The starting design is an antibody Fv modelled against an archaeal cold-shock protein, where it lies across several strands and an adjoining loop.

Target: MEGTVIKWVNTKGYGFIGVDDSDKDVFVHYSDVKSNERFISLKVGQRVKFEIEDTDKGPKAKNVELL

Starting design: VH: QVELVQSGAEVKKPGESLKISCKGSGYDFTSLIIGWVRQAPGKGLEWMGIIYVIYDHTRYSPSFQGQVTISADKSISTAYLQWSSLKASDTAMYYCATNIYSKRIYQYWGQGTLVTVSS VL: DIALTQPASVSGSPGQSITISCTGTSSDIKYLKYLSWYQQHPGKAPKLMIYDATKRPSGVSNRFSGSKSGNTASLTISGLQAEDEADYYCSSFDLRNRIVVFGGGTKLTVL

Co-folded model of the target and the binder:
């Protein structure tokens, strides 16, 4: 599924993805972002492809690819 | 059965700060998504924003971004709505609301907190 | 940006049916699937009557029904009763801005 980064907390390395055509905001941690870069710093507006894993703390993005 | 109990009515002057509360019970508070809704006297409902308590994640209506702060204290099961400097136009009824798993469907409502700001 | 337009007032007599409309300004009608209806009596908190356009929460009378067609959602109240006199608000999710929006409200008078 695809979405757009709507929030990124750079100092803590997490944020939220707004899922396309959905009311869902999905948590994303930098460790779940596929990148060759040493530091992961997403920006609001970044397009992503990802999977959703349901957890006891709510939905979480996995295998996040920058588009 | 979620129950939301809000703090009592407030009478304030312009320029004063204010923090009103919304205490939740009957469900795991950390799992709630708490919304705040404003209703000026004789006017309609206005969505102000939400907090995902578990993540401390907030979203605001553009009309209220930078005007108020939404926060929560998990240790006492309480959400807050806060102004640093009240205006007369902040006179309104303020509701907190939730539907456990939704940021947009509000089944459980607090009783409201009337805030009156006058000179 | 989504704005939800409701009539300012509607009226009906006990036992009749009435319909309250909620019309969005967006040409993309996907927001209608997220539409909710709230009832508010004077001095009281709003009560959820309909969610996801057509669904009733537990404890809401089947006299209340929701529907959608085109860019308009409708709340229909059958068998009007005096206690149905209240303000009614539609609400939806603005997919572009990812915020909740309320309609302006409709005052229902039961004559």
């Amino acid at each position: 599924m695809e979405g757009t980064v709507i929030k990124w907390v750079n100092t803590k390395g997490y944020g939220f993805i707004g899922v396309d055509d959905s009311d869902k905001d999905v948590f994303v941690h930098y460790s779940d972002v596929k990148s060759n870069e040493r530091f992961i710093s997403l920006k609001v507006g970044q397009r992503v492809k990802f999977e959703i894993e349901d957890t006891d703390k709510g939905p979480k993005a996995k295998n996040v690819e920058l588009l | 059965q979620v129950e939301l109990v809000q703090s009592g009515a407030e009478v304030k002057k312009p320029g004063e700060s204010l923090k009103i509360s919304c205490k939740g019970s009957g469900y795991d508070f950390t799992s709630l998504i708490i919304g705040w809704v404003r209703q000026a006297p004789g006017k309609g409902l206005e969505w102000m924003g939400i907090i995902y308590v578990i993540y401390d994640h907030t979203r605001y209506s553009p009309s209220f971004q930078g005007q108020v702060t939404i926060s929560a204290d998990k240790s006492i099961s309480t959400a807050y709505l806060q102004w640093s400097s009240l205006k007369a136009s902040d006179t309104a009824m303020y509701y907190c609301a939730t539907n456990i798993y939704s940021k947009r469907i509000y089944q459980y409502w607090g009783q409201g907190t009337l805030v009156t700001v006058s000179s | 940006d989504i704005a939800l337009t409701q009539p300012a007032s509607v009226s009906g007599s006990p036992g009749q049916s009435i319909t309250i409309s909620c019309t969005g300004t967006s040409s993309d009608i996907k927001y209608l699937k997220y539409l909710s209806w709230y009832q508010q009596h004077p001095g009281k908190a709003p009560k959820l009557m309909i969610y996801d356009a057509t669904k009733r929460p537990s404890g809401v009378s089947n006299r209340f029904s929701g529907s959608k067609s085109g860019n308009t959602a409708s709340l229909t109240i059958s068998g009007l009763q005096a206690e149905d006199e209240a303000d009614y608000y539609c609400s939806s999710f603005d997919l572009r801005n990812r915020i909740v929006v309320f309609g302006g409200g409709t005052k229902l008078t039961v004559l």

H: and L: mark the binder's heavy and light chains, and unprefixed residues are the target's. Numbering is sequential along each chain.

CDR-H2 covers the aromatic pair Phe16 and Phe27 and reaches Ile6, Lys7 and Lys57. CDR-H3 and the light chain gather around the acidic stretch from Asp21 to Asp25. Every structure and binding effect here is computed, so each is a plausible guess and none is a measurement.

L:Arg98, in CDR-L3, rests on Gly18, forms a salt bridge with Asp25 and hydrogen-bonds to the backbone of Val19, Ser22 and Lys24. What does the swap L:R98W do?

Prediction: The mutant is disfavored by the calculation and cannot be placed reliably. Tryptophan probably cannot replace arginine's charge and fan of hydrogen-bond donors. The start remains the parent, the best design so far.

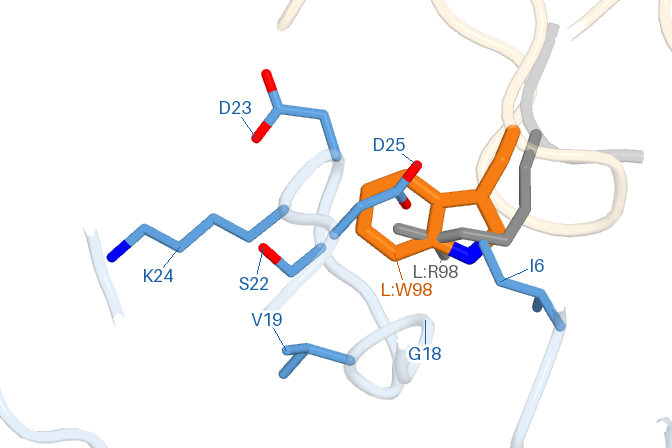
L:R98W laid onto the parent's pose near Val19, Ser22, Lys24 and Asp25, with the old side chain gray, the new one orange and target residues blue. Throughout, dashed lines are the polar contacts of just the one model drawn; the text counts only contacts that most of the models share.

H:Arg59, in CDR-H2, leans against Ile6. How does the hydrophobic swap H:R59I compare?

Prediction: Little changes, and the parent stays. Isoleucine leaves Ile6 and only grazes Asp25, while H:Tyr52 gains a hydrogen bond to Asp25 that may offset the loss.

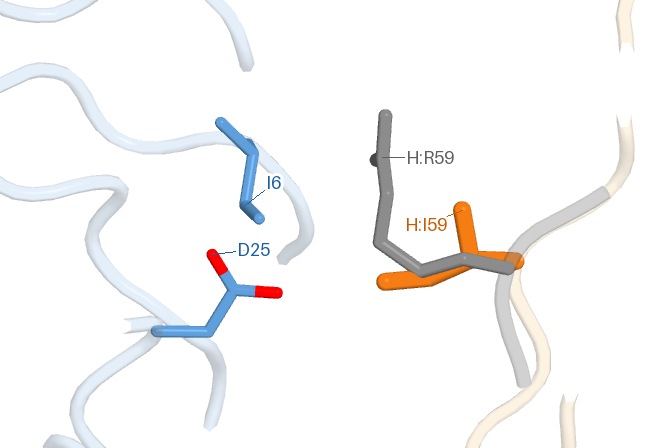
H:R59I beside Ile6 and Asp25.

H:Lys103, in CDR-H3, lies against Asp23, bonds to its backbone and pairs with Asp25. What follows from H:K103Y?

Prediction: The calculation is indifferent, so lysine stays. Tyrosine keeps the Asp23 contacts, and H:Arg59 takes over the salt bridge to Asp25, perhaps compensating.

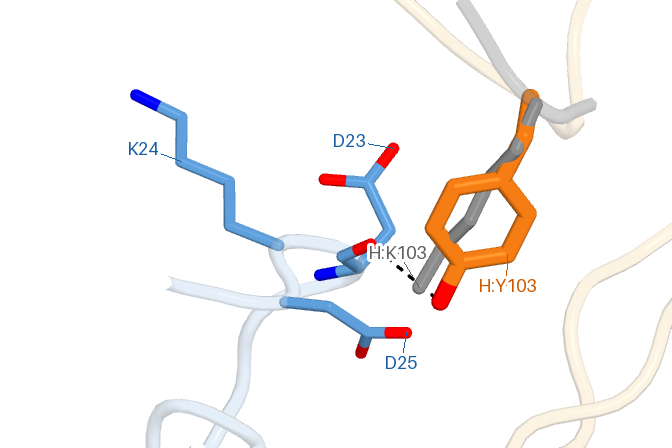
H:K103Y with Asp23, Lys24 and Asp25.

H:Ile54, in CDR-H2, touches Lys57 in a target loop. Does shortening it with H:I54V matter?

Prediction: No real effect is expected, and the parent stands. Valine still reaches Lys57, so the extra carbon seems dispensable.

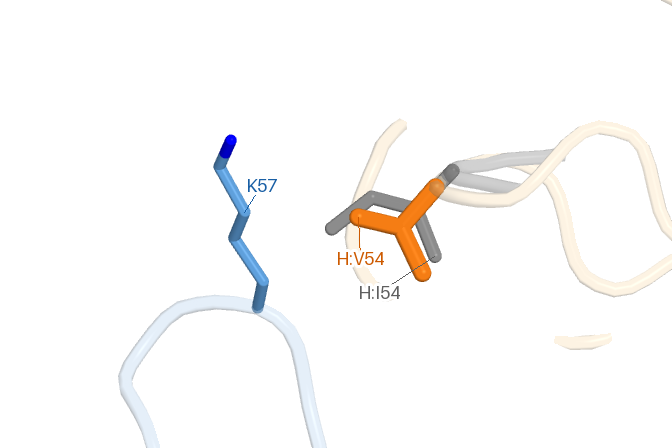
H:I54V next to Lys57.

Back at H:Lys103, with its hold on Asp23 and Asp25, what about H:K103V?

Prediction: This swap is favored by the calculation and enters the parent. Valine keeps only the packing against Asp23, while H:Tyr52, H:His57 and H:Arg59 close in on Asp25, and some packing elsewhere is lost. The tyrosine mutant also gains the H:Arg59 salt bridge, so the difference may be that a small side chain lets its neighbors settle.

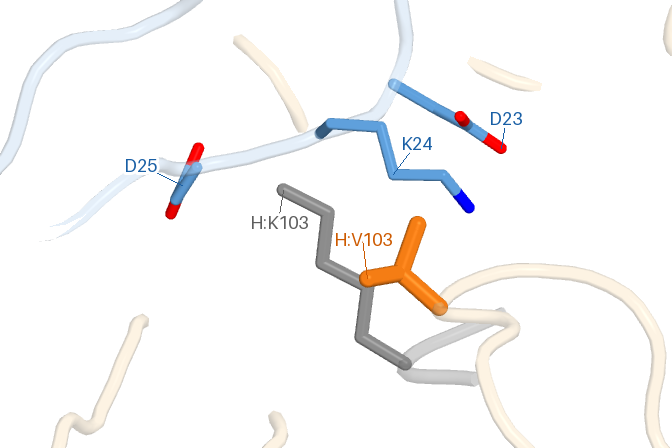
H:K103V with Asp23, Lys24 and Asp25.

H:Arg59 now forms a salt bridge with Asp25. How does H:R59Y fare?

Prediction: It is expected to hurt, and arginine stays. No dependable pose emerges. Isoleucine is tolerated here while H:Lys103 is present, so the charge may matter more without that lysine, or the ring may simply fit poorly.

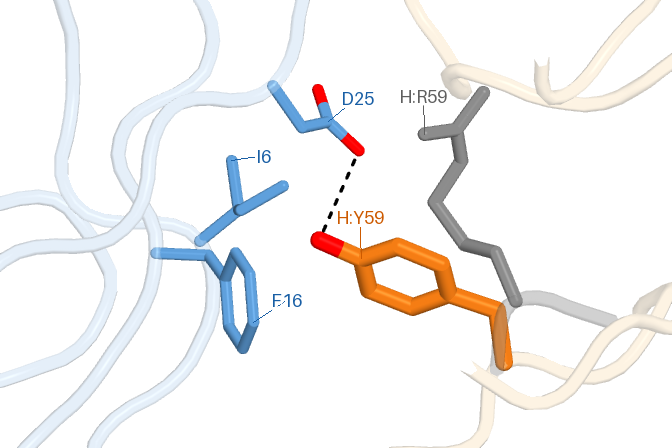
H:R59Y near Ile6, Phe16 and Asp25.

H:His57, in CDR-H2, touches Phe16 and hydrogen-bonds to Asp25. What happens with the flexible side chain of H:H57M?

Prediction: The result is about even, and histidine remains. Methionine spreads over Lys7, Val9, Tyr14, Gly15 and Phe16 but leaves Asp25. Wider packing plausibly balances the lost bond, although neighboring contacts shift too.

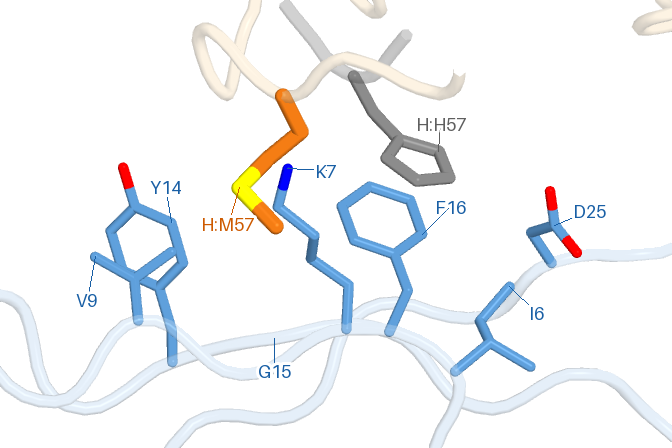
H:H57M among Lys7, Val9, Tyr14, Phe16 and Asp25.

H:Gln107, in CDR-H3, makes no lasting contact with the target. Does the charge added by H:Q107E register?

Prediction: It is expected neither to help nor to hurt, and is not kept. Glutamate also stays clear of the target, which probably explains the tie.

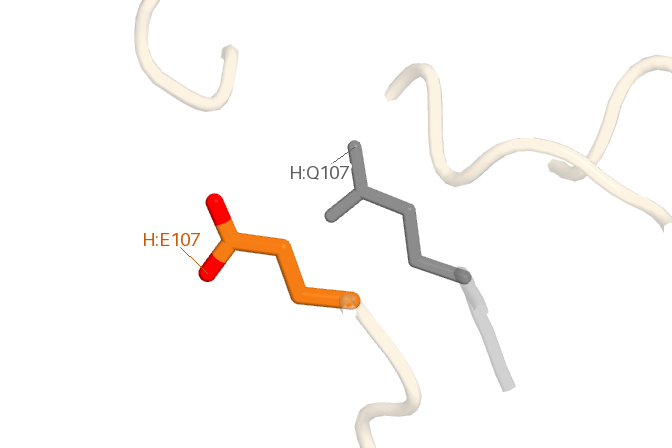
H:Q107E, with no target residue close enough to draw.

H:Tyr101, in the same loop, only brushes Lys24. What comes of H:Y101E?

Prediction: The calculation favors it, making this mutant the parent. H:Glu101 hydrogen-bonds to Lys24 through its own backbone. No salt bridge appears, so removing the ring may simply let the main chain approach.

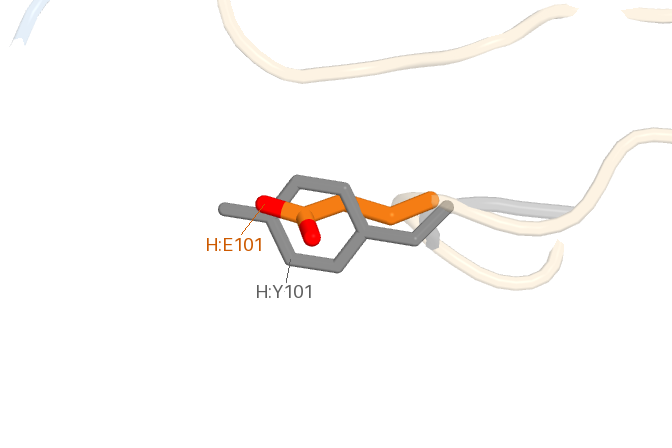
A close-up of H:Y101E, with no target residue drawn.

H:Arg104, also in CDR-H3, lies against Asp23 and forms a salt bridge with it. Where does H:R104S lead?

Prediction: Serine is expected to help and is carried forward. Both its hydroxyl and its backbone bond to Asp23, as do H:Ser102 and the backbone of H:Val103, though H:Tyr34's counterpart role is absent and L:Tyr34 loses its bond to Asp21. A snug nest of donors apparently suits this carboxylate better than a long, mobile cation.

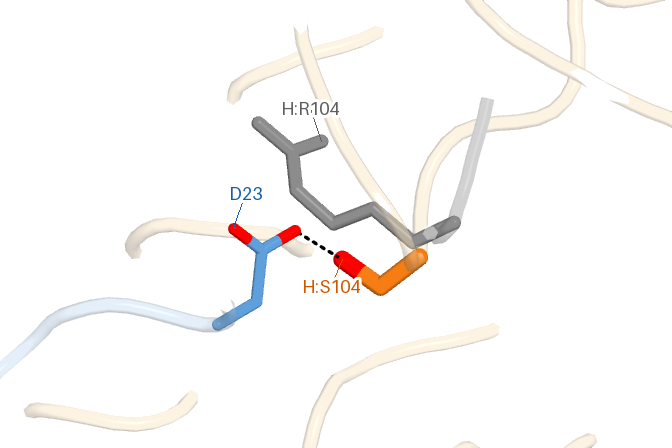
H:R104S beside Asp23.

H:Tyr55, in CDR-H2, sits on Phe16 and Phe27 and bonds to the backbone of Pro59. What is the effect of H:Y55V?

Prediction: The swap is strongly disfavored, and tyrosine stays. Valine retains Phe16 but reaches neither Phe27 nor Pro59. This exposed aromatic patch seems to need a broad ring to cover it.

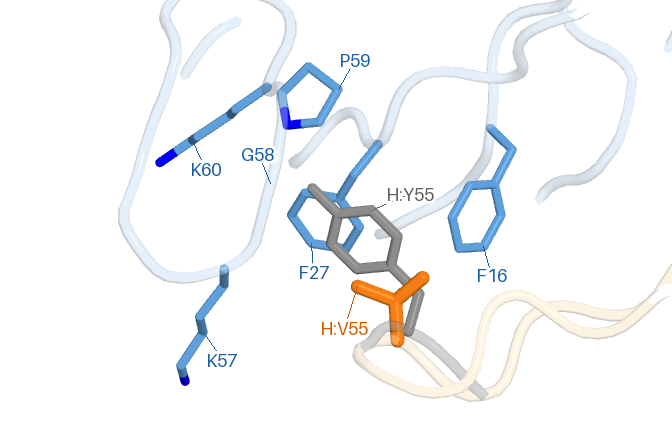
H:Y55V with Phe16, Phe27 and Pro59.

H:Ser31, in CDR-H1, has no stable contact, while H:His57 now touches Phe16 and bonds to Lys7 and Asp25. What do H:S31K and H:H57Y do together?

Prediction: The pair is favored, and both join the parent. H:Lys31 just skims Asp56. H:Tyr57 lies against Lys7, Phe16 and Asp25, keeping the hydrogen bond to Asp25. Tyrosine is closer to the heart of the interface, but neither swap is tested alone, so the credit cannot be divided.

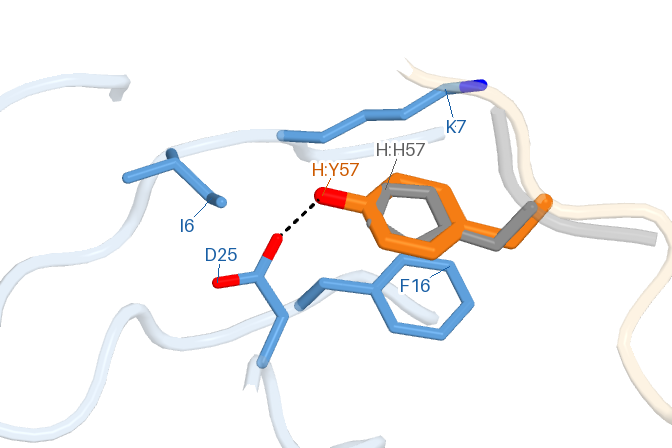
H:H57Y among Ile6, Lys7, Phe16 and Asp25.

H:Glu101 bonds through its backbone to Lys24. How does H:E101T compare?

Prediction: The two come out level, and glutamate is retained. Threonine makes the same backbone bond, suggesting that negative charge is unnecessary here.

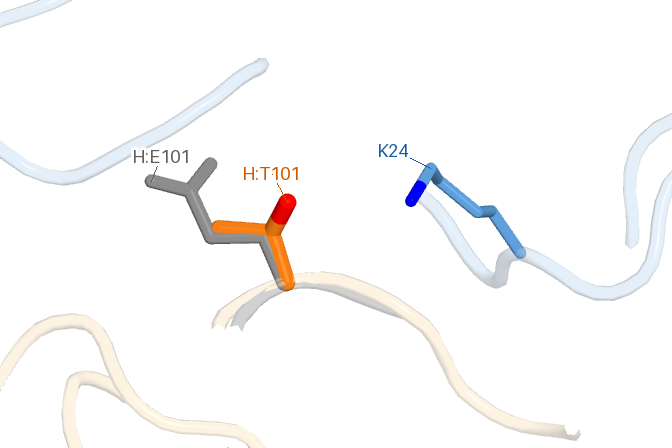
H:E101T next to Lys24.

H:Ser104 holds Asp23 with both side chain and backbone. What does H:S104R do in the present parent?

Prediction: Restoring arginine is expected to hurt, so serine remains. The salt bridge returns in place of serine's hydrogen bonds, and packing against Asp21, Lys24 and Asp25 slips elsewhere. Close fit again seems to outweigh charge.

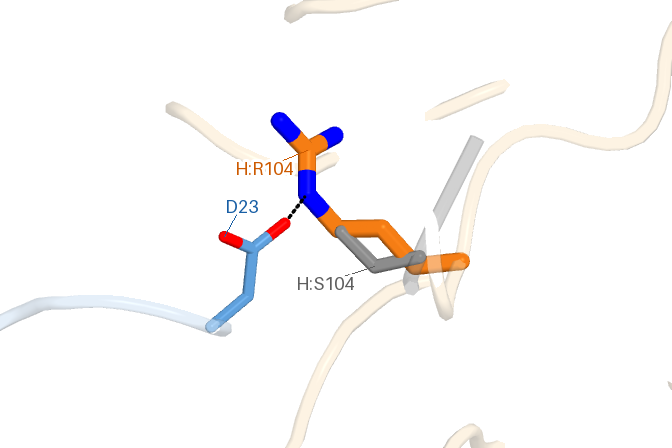
H:S104R beside Asp23.

H:Ile54 still rests against Lys57. What about the polar swap H:I54Q?

Prediction: The calculation has no clear preference, and isoleucine stays. Glutamine also lies along Lys57, while H:Lys31 gains a bond to the Asp56 backbone and H:Tyr55 loses its bond to Pro59, possibly an even trade.

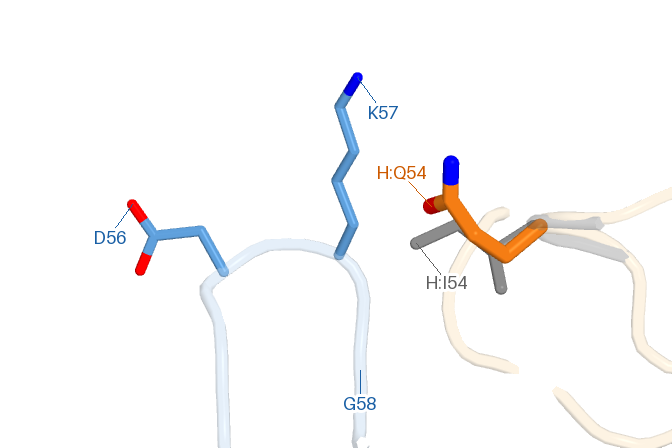
H:I54Q with Asp56, Lys57 and Gly58.

H:Tyr57 contacts Lys7, Phe16 and Asp25, and L:Lys33, in CDR-L1, bonds to the backbone of Asp21. How do H:Y57D and L:K33R fare together?

Prediction: They are expected to hurt badly, and neither is kept. The binder adopts a different pose, with H:Asp57 pairing with Lys43, and L:Arg33 engaging Asp25 and the Asp23 backbone. Placing a carboxylate near Asp25 could upset the original arrangement, but either swap may contribute.

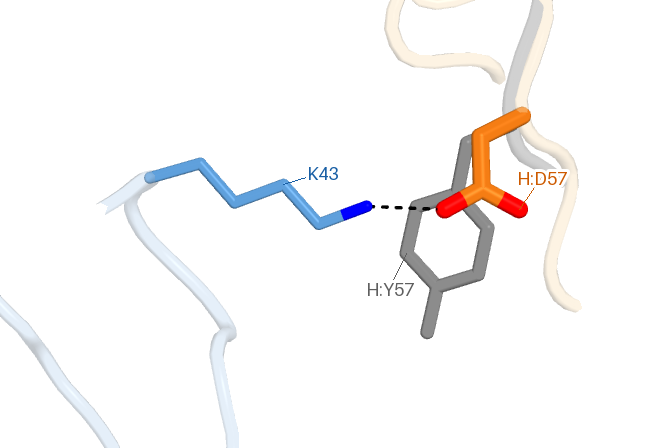
H:Y57D near Lys43, with the parent laid onto the mutant's pose.

The best design of the series carries H:S31K, H:H57Y, H:Y101E, H:K103V and H:R104S. The calculation strongly favors it over the start and models its interface with confidence.

Final design: VH: QVELVQSGAEVKKPGESLKISCKGSGYDFTKLIIGWVRQAPGKGLEWMGIIYVIYDYTRYSPSFQGQVTISADKSISTAYLQWSSLKASDTAMYYCATNIESVSIYQYWGQGTLVTVSS VL: DIALTQPASVSGSPGQSITISCTGTSSDIKYLKYLSWYQQHPGKAPKLMIYDATKRPSGVSNRFSGSKSGNTASLTISGLQAEDEADYYCSSFDLRNRIVVFGGGTKLTVL

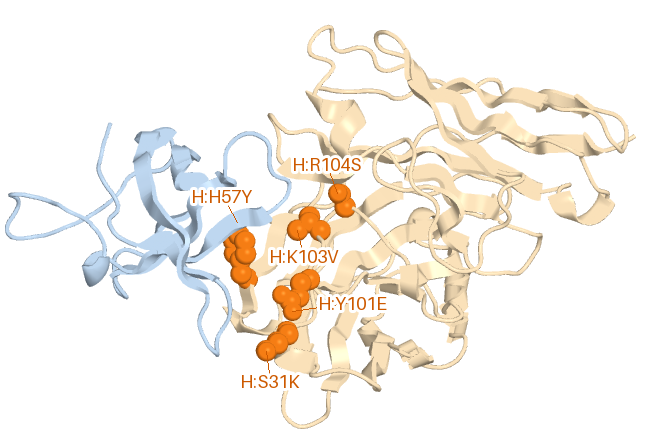
The whole final complex, with the target pale blue, the binder pale orange and side chains that differ from the start as orange spheres.

Against this target, the predictions favor aromatic cover for Phe16 and Phe27, above all from H:Tyr55, with H:Tyr57 alongside. They favor arginine at L:98 and H:59 to meet Asp25, with L:Arg98 also gripping the target's backbone. Around Asp23 they prefer small residues, a compact valine at H:103 and a hydrogen-bonding serine at H:104. H:101 works through its backbone and accepts glutamate or threonine, while H:54 and H:107 tolerate the swaps tried.

The calculation argues against shrinking H:Tyr55, replacing either arginine with an aromatic ring, or combining aspartate at H:57 with arginine at L:33. It also argues against long cations at H:103 and H:104, even though the surface they face is acidic.